Researcher: The target is the bacterial addiction module toxin RelE: MRPYLVRPTAAVDIARAYAWYERQRDGLGEEFLVENRAAMQAVVEAPTAYAVLHRQTRRALVRRFPYGLFFRLMDDVVVFVACFHTRRRPESWKRRG

The starting nanobody, numbered sequentially along its chain, is: QVQLVESGGGLVQAGGTLKLSCAASGSISSMDALAWYRQAPGKQRELVASIIVGGTTYYADSVKGRFTISKDNAENTLYLRMNSLKPEDTAVYYCKAFLILGGGSYSYWGQGTQVTVSS

The predicted pose of the binder on its target:
Amino acid sequence: MRPYLVRPTAAVDIARAYAWYERQRDGLGEEFLVENRAAMQAVVEAPTAYAVLHRQTRRALVRRFPYGLFFRLMDDVVVFVACFHTRRRPESWKRRG
Amino acid sequence: QVQLVESGGGLVQAGGTLKLSCAASGSISSMDALAWYRQAPGKQRELVASIIVGGTTYYADSVKGRFTISKDNAENTLYLRMNSLKPEDTAVYYCKAFLILGGGSYSYWGQGTQVTVSS
């Protein structure tokens, strides 16, 4: 399995999304975690299947939920840098470095 | 199958402190989410605090700065330390564990422990 990292800021993004959905309905945040995990696994398996959006940053969409999982491929390591709502402005994830 | 048993609830004066424990019958180190919920009479159950992927914690605004969620992987126990308790914190507190495996996902709930905060 290809190595990967989740940046602390991306982990916080995921936690905020989880909590927001869980407040809408018990278990909905858990459904988000399932789809987010599946998106992460797909990225780790084939990171170059996702187009570069800006510099070295690529995006995978989370199924069922309007979130993008942002990552970079650096020396065969996948680095997840953000997990933002798809309506969030690009400046937010570009600052993630 | 993981069983969860809460303890540490009780009657406490406003301003007081309680520490809730949730003992698990199996490993909690691999859980995708560990959480405390509470339900006051006549109200919907609400998320109080959680530990999720990478050890990231979340707190509801109503408890932020007063409550601390933690876990002990060696003892398979989740904790909620509650400081500066208020009458509005009165509720049954439940712990929950959530696990994602390749073939599905599993939720485990405790039976609940009563916390009563008197003015």

Modeller: All the structures and outcomes we discuss come from a structure prediction model, and real binding may differ.

Researcher: The first candidate is A35R, in the nanobody's CDR1, where the alanine only grazes the target's Y18. What happens?

Modeller: Computed binding goes down sharply, and the model finds no reliable docking arrangement. A long, charged arginine probably cannot fit in the space the alanine occupies. The starting design remains the reference.

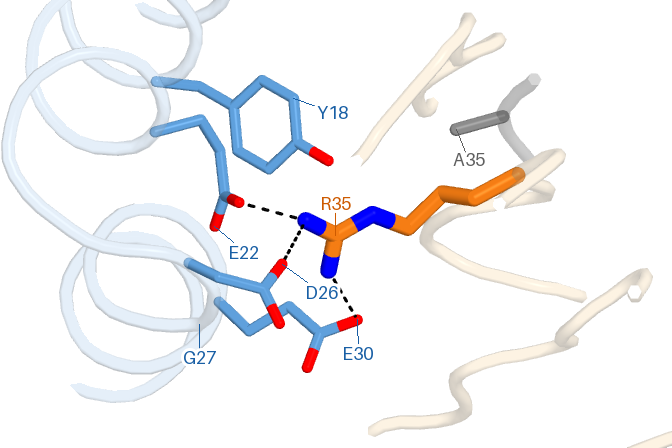
A35R with target Y18, E22, D26, G27 and E30, showing the old side chain in gray, the new one in orange and target residues in blue. Only one of the repeated predictions is pictured each time, with dashes for its possible hydrogen bonds; the text counts only contacts that most of the models share.

Researcher: What about V53M in CDR2? The valine makes only glancing contact with the target's A11 and I14.

Modeller: Predicted affinity is higher, and this becomes the reference. Methionine rests against both residues and reaches V6 on a target strand, although the nanobody's Y37 and L47 lose their packing against target E22. The longer, flexible side chain seems to cover a hydrophobic patch that valine can hardly reach.

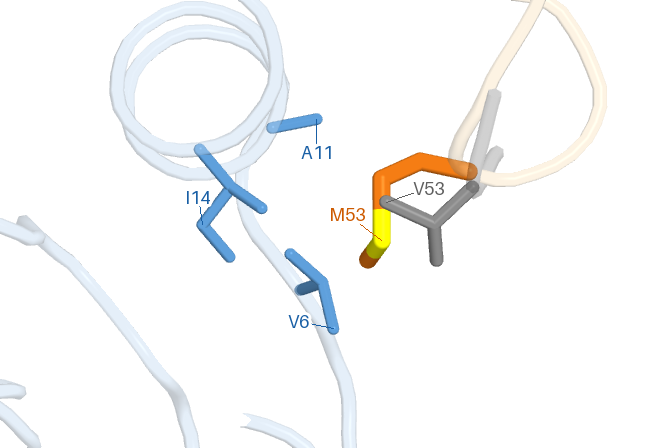
V53M with target V6, A11 and I14.

Researcher: In CDR3, F98 lies against the target's helical residues E30, L33 and V34. How does F98N fare?

Modeller: It is a poorer predicted binder. Asparagine retains only E30, and the nanobody's M53 loses target A11. Its I52 gains target L33 and its K96 forms a salt bridge with target E22, but these apparently cannot make up for removing the ring from a hydrophobic surface.

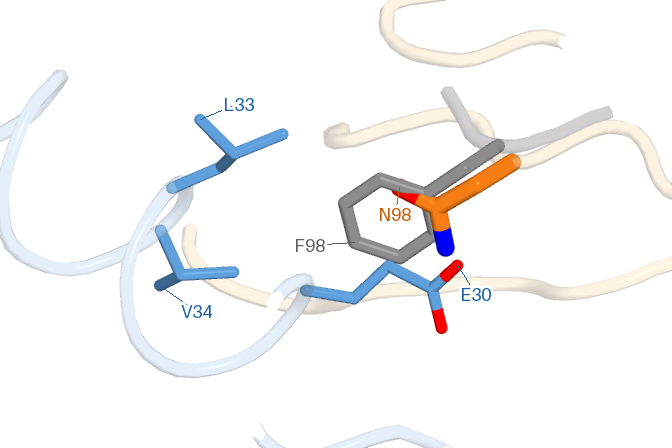
F98N with target E30, L33 and V34.

Researcher: Next is T56A in CDR2, where the threonine touches the target's V12 and A15.

Modeller: Predicted affinity is about the same, so the reference keeps threonine. Alanine contacts target A11 and V12, while the nanobody's M53 comes away from V6, A11 and I14. The contacts don't explain why that loss costs so little, but threonine's hydroxyl appears dispensable.

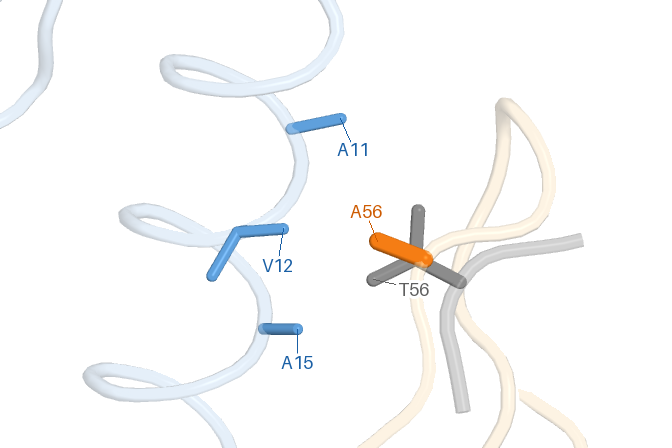
T56A with target A11, V12 and A15.

Researcher: The nanobody's A33, in CDR1, sits against the target's Y18. What does A33R do?

Modeller: It is predicted to destabilize the complex severely, leaving no trustworthy binding mode. A methyl group can tuck closely against a tyrosine ring, whereas arginine probably crowds it and holds the surfaces apart.

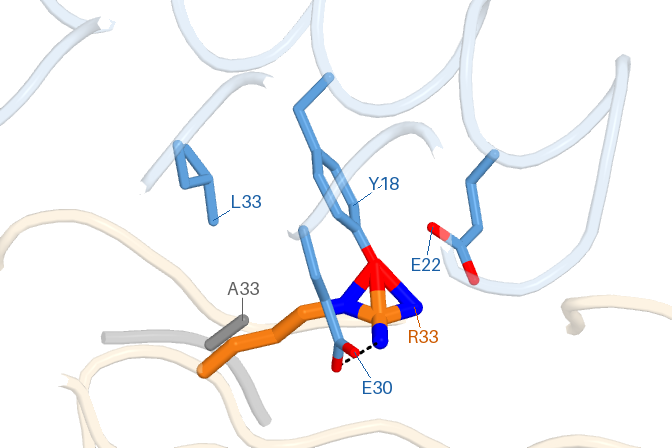
A33R with target Y18, E22, E30 and L33.

Researcher: And I100V in CDR3? The isoleucine nestles against the target's L33, V34 and R37.

Modeller: Computed binding goes down a long way. Valine still touches V34 and R37 but no longer reaches L33. The swap removes just one carbon, which suggests that a snug hydrophobic fit against this helix matters a great deal.

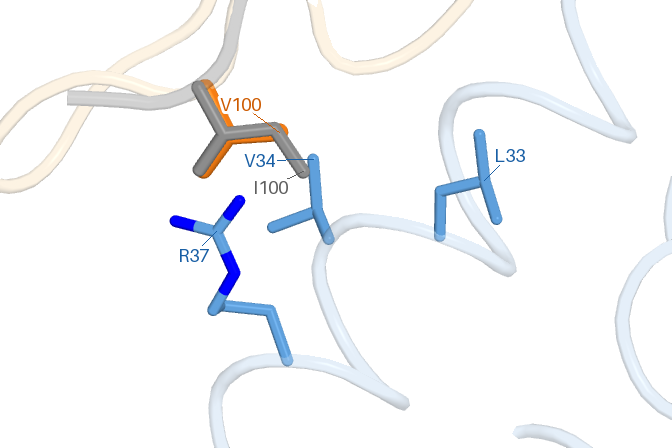
I100V with target L33, V34 and R37.

Researcher: I52V makes the same chemical change in CDR2, where the isoleucine contacts the target's I14, A15 and Y18.

Modeller: This one is a better predicted binder, so the reference is now I52V/V53M. Valine keeps A15 and Y18 and gives up I14. A smaller side chain may let the loop settle more comfortably against the helix, though the contacts alone don't account for the gain.

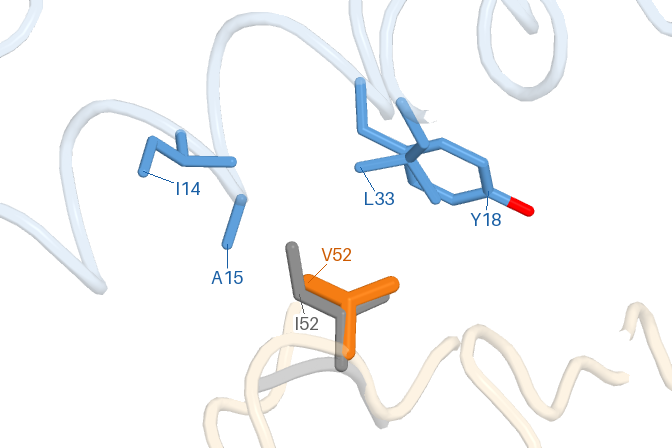
I52V with target I14, A15, Y18 and L33.

Researcher: How does A33R behave on this reference? The nanobody's alanine still lies against target Y18.

Modeller: Predicted affinity is again far lower, and the model cannot place the nanobody with any certainty. Trimming position 52 does not seem to make room for arginine here.

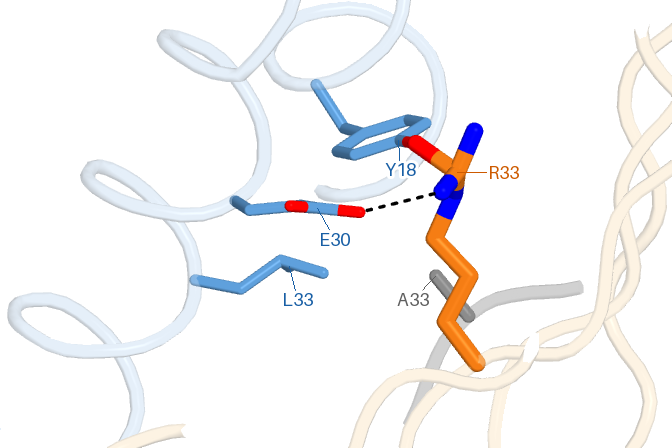
A33R with target Y18, E30 and L33.

Researcher: Then comes F98K, replacing the ring that covers the target's E30, L33 and V34.

Modeller: That is a much poorer predicted binder, with no dependable docked structure. Lysine could in principle pair with E30, but it probably brings charge to the hydrophobic L33 and V34 while removing the flat surface that covers them.

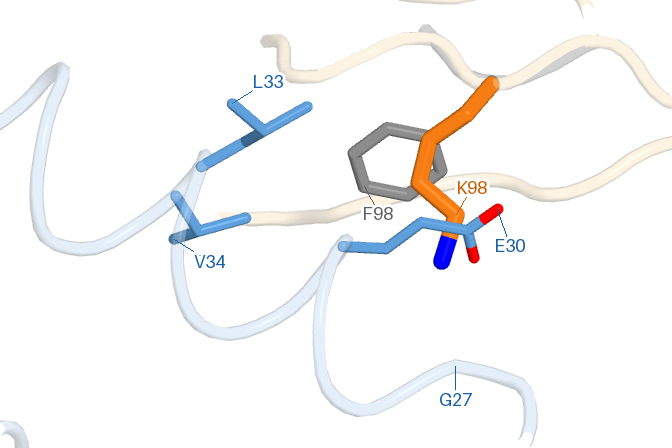
F98K overlaid on the reference pose, with target G27, E30, L33 and V34.

Researcher: What about F98W, which puts a larger aromatic group where phenylalanine meets those same target residues?

Modeller: Computed binding drops steeply here too, and no convincing complex emerges. Aromatic character alone is evidently not enough. Taken with asparagine and lysine, this suggests a site that needs both a nonpolar side chain and something close to phenylalanine's size and shape.

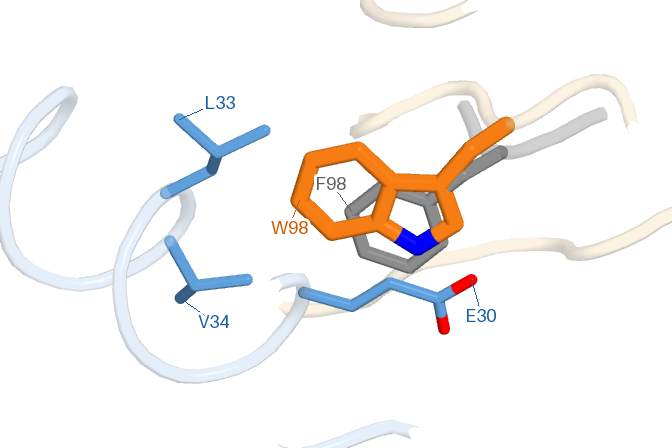
F98W with target E30, L33 and V34.

Researcher: In CDR2, Y58 touches the target's A19 and hydrogen-bonds to its R23. What is the result of Y58H?

Modeller: The swap is predicted to stabilize the complex, making I52V/V53M/Y58H the reference. Histidine gives up the R23 hydrogen bond, keeps A19 and gains contact with R16. The nanobody's S50 also comes to rest against target Y18. The smaller ring may let this face sit closer to the helix, outweighing the lost bond.

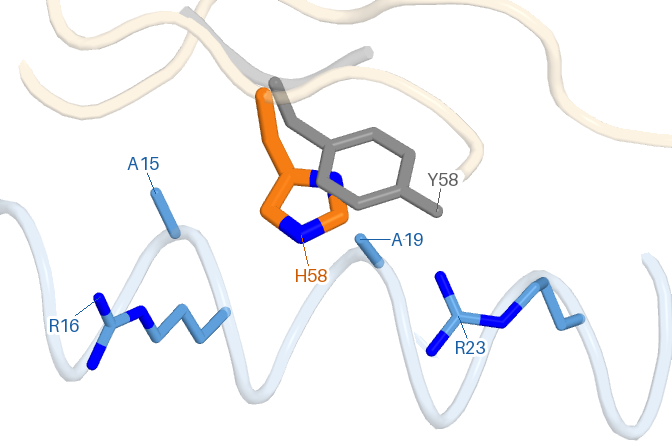
Y58H with target A15, R16, A19 and R23.

Researcher: L101 in CDR3 has no consistent contact with the target. How does L101R do?

Modeller: Computed binding is essentially unchanged, and the reference keeps leucine. Arginine finds no lasting partner either. This position probably faces solvent, where a large charged group neither adds to the interface nor disrupts it.

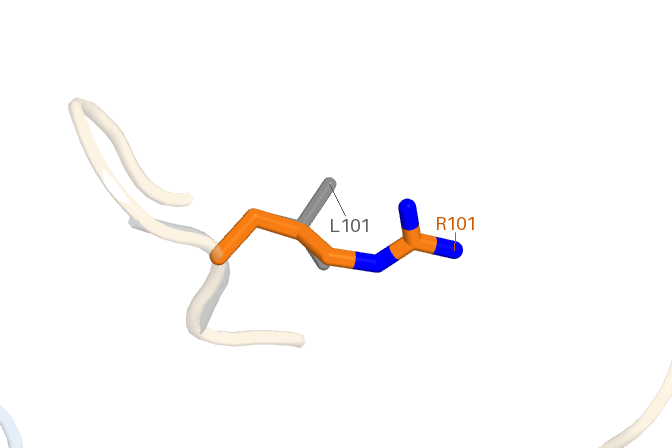
L101R, with no target residue close enough to be drawn.

Researcher: What does F98K do with H58 in place? The phenylalanine now contacts target E30 and V34.

Modeller: Predicted affinity is once more much lower, without a credible binding arrangement. The CDR2 change does not appear to ease the need for a well-fitted nonpolar side chain at 98.

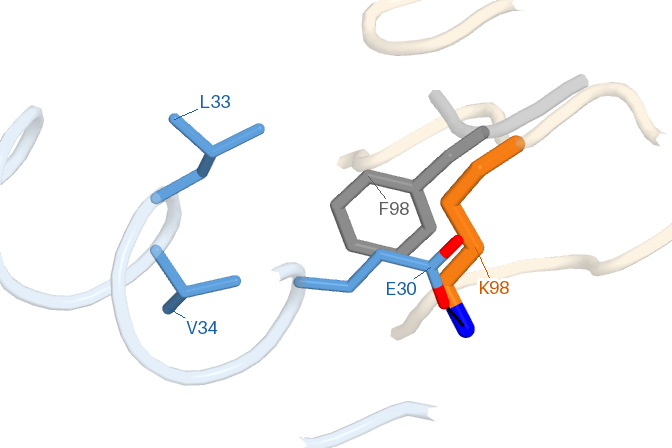
F98K with target E30, L33 and V34.

Researcher: Nearby in CDR3, K96 lies along the target's E30 and forms a salt bridge with it. What happens with K96Y?

Modeller: It is predicted to destabilize the complex greatly, and the docking becomes uncertain. Tyrosine cannot supply the positive charge that complements the glutamate, and its rigid ring may fit badly where a slender lysine lies.

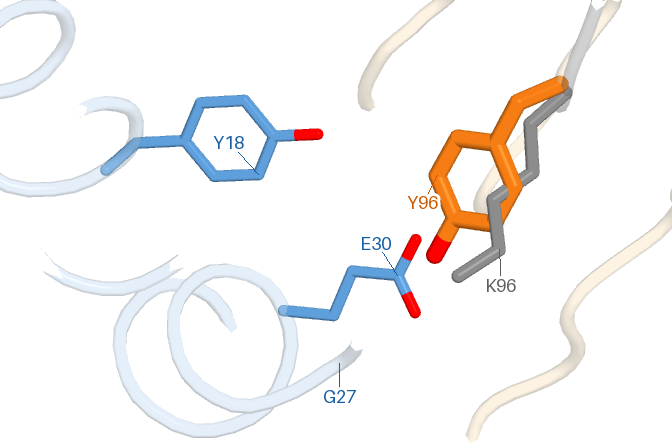
K96Y overlaid on the reference pose, with target Y18, G27 and E30.

Researcher: I100L keeps the size of the isoleucine that touches target L33, V34 and R37, but moves its branch point. Does that matter?

Modeller: Computed binding goes down, though less than with valine on the earlier reference. Leucine holds V34 and R37 but misses L33, and the nanobody's F98 shifts from V34 to L33. Both replacements at 100 lose the same contact, so isoleucine's particular shape seems to be what spans this patch.

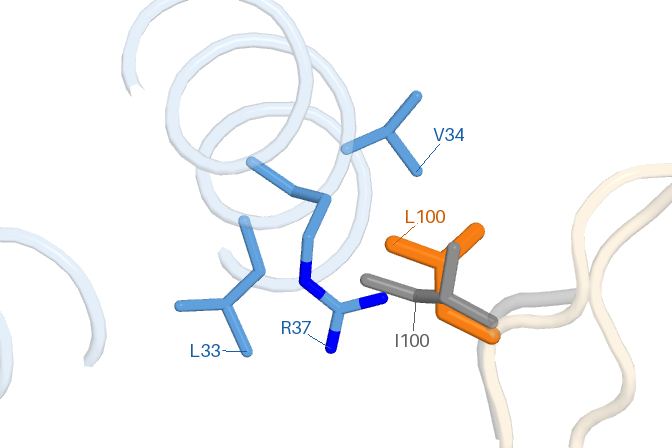
I100L with target L33, V34 and R37.

Researcher: And K96W, in place of the lysine paired with target E30?

Modeller: It is a far poorer predicted binder, and the model settles on no reliable orientation. Like tyrosine, tryptophan removes the charge and adds bulk, so these candidates cannot tell us which change does more harm.

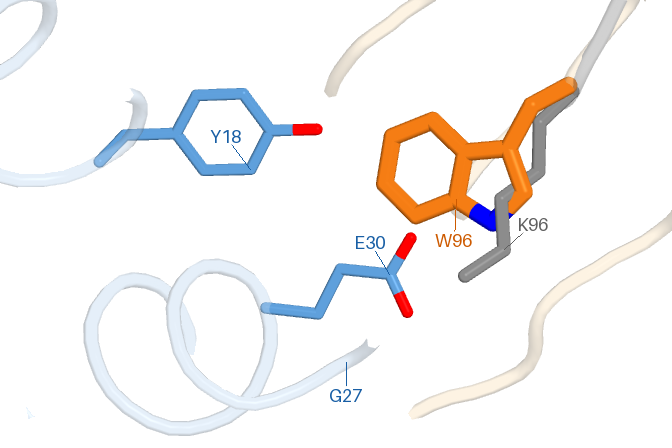
K96W overlaid on the reference pose, with target Y18, G27 and E30.

Researcher: In CDR1, D32 forms a salt bridge with the target's R37. How does D32Q turn out?

Modeller: Predicted affinity falls substantially, with no well-defined complex. Glutamine can form hydrogen bonds, but it is neutral and longer than aspartate. The charge pair with R37 probably helps anchor this loop.

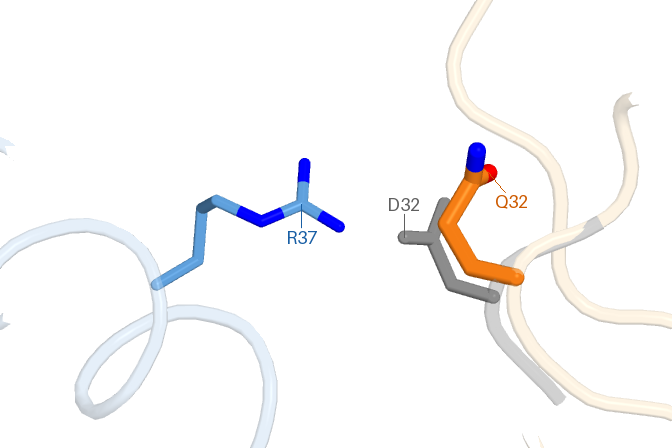
D32Q overlaid on the reference pose, with target R37.

Researcher: What about S105F in CDR3, where the serine just brushes the target's V34?

Modeller: Computed binding goes down heavily, and the nanobody has no assured placement. A phenyl ring might seem a natural partner for valine, but it may clash here or disturb the shape of this glycine-rich loop. As with A35, a light contact need not mean there is space to fill.

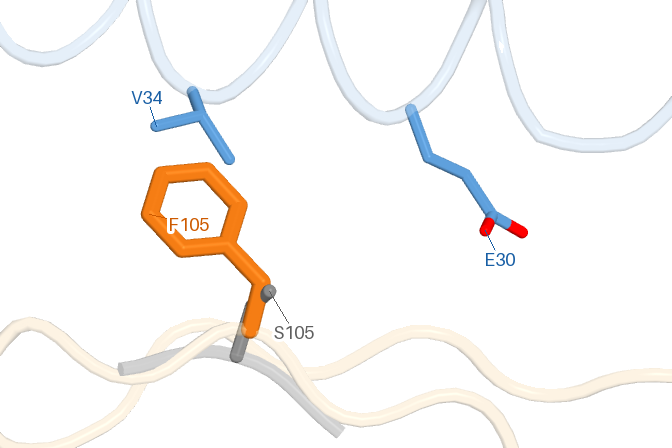
S105F overlaid on the reference pose, with target E30 and V34.

Researcher: Which design is best overall?

Modeller: It is I52V/V53M/Y58H, with all its swaps in CDR2. Its predicted affinity is far higher than the starting design's, and its interface is modelled with confidence. The sequence is: QVQLVESGGGLVQAGGTLKLSCAASGSISSMDALAWYRQAPGKQRELVASIVMGGTTHYADSVKGRFTISKDNAENTLYLRMNSLKPEDTAVYYCKAFLILGGGSYSYWGQGTQVTVSS

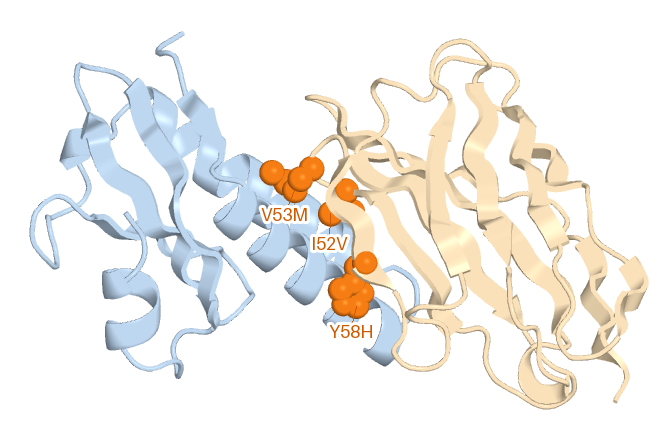
The whole final complex, with the target in pale blue, the nanobody in pale orange and the side chains that differ from the start as orange spheres.

Researcher: So what does this target want from a binder?

Modeller: The predictions favor close packing along two helical stretches, supported by charge pairs. Against the target's A11 to A19, they favor compact side chains: the binder's A33 and S50 on Y18, V52 on A15 and Y18, and H58 on R16 and A19. Position 56 accepts threonine or alanine. Extra reach pays at 53, where methionine meets the target's hydrophobic V6, A11, I14 and M40.

Against the target's E30 to R37, they favor phenylalanine at 98 and isoleucine at 100, which together cover L33 and V34. They also favor an acidic D32 opposite target R37 and a basic K96 opposite target E30. The modelled interface includes the binder's R45 paired with target D26, and hydrogen bonds from its Y37 to E22 and its S107 to E30, though no swap tests these.

The predictions argue against bulky replacements for the small residues at 33, 35 and 105, against neutral replacements at 32 and 96, and against even conservative changes at 98 and 100, where exact shape appears to matter as much as hydrophobicity.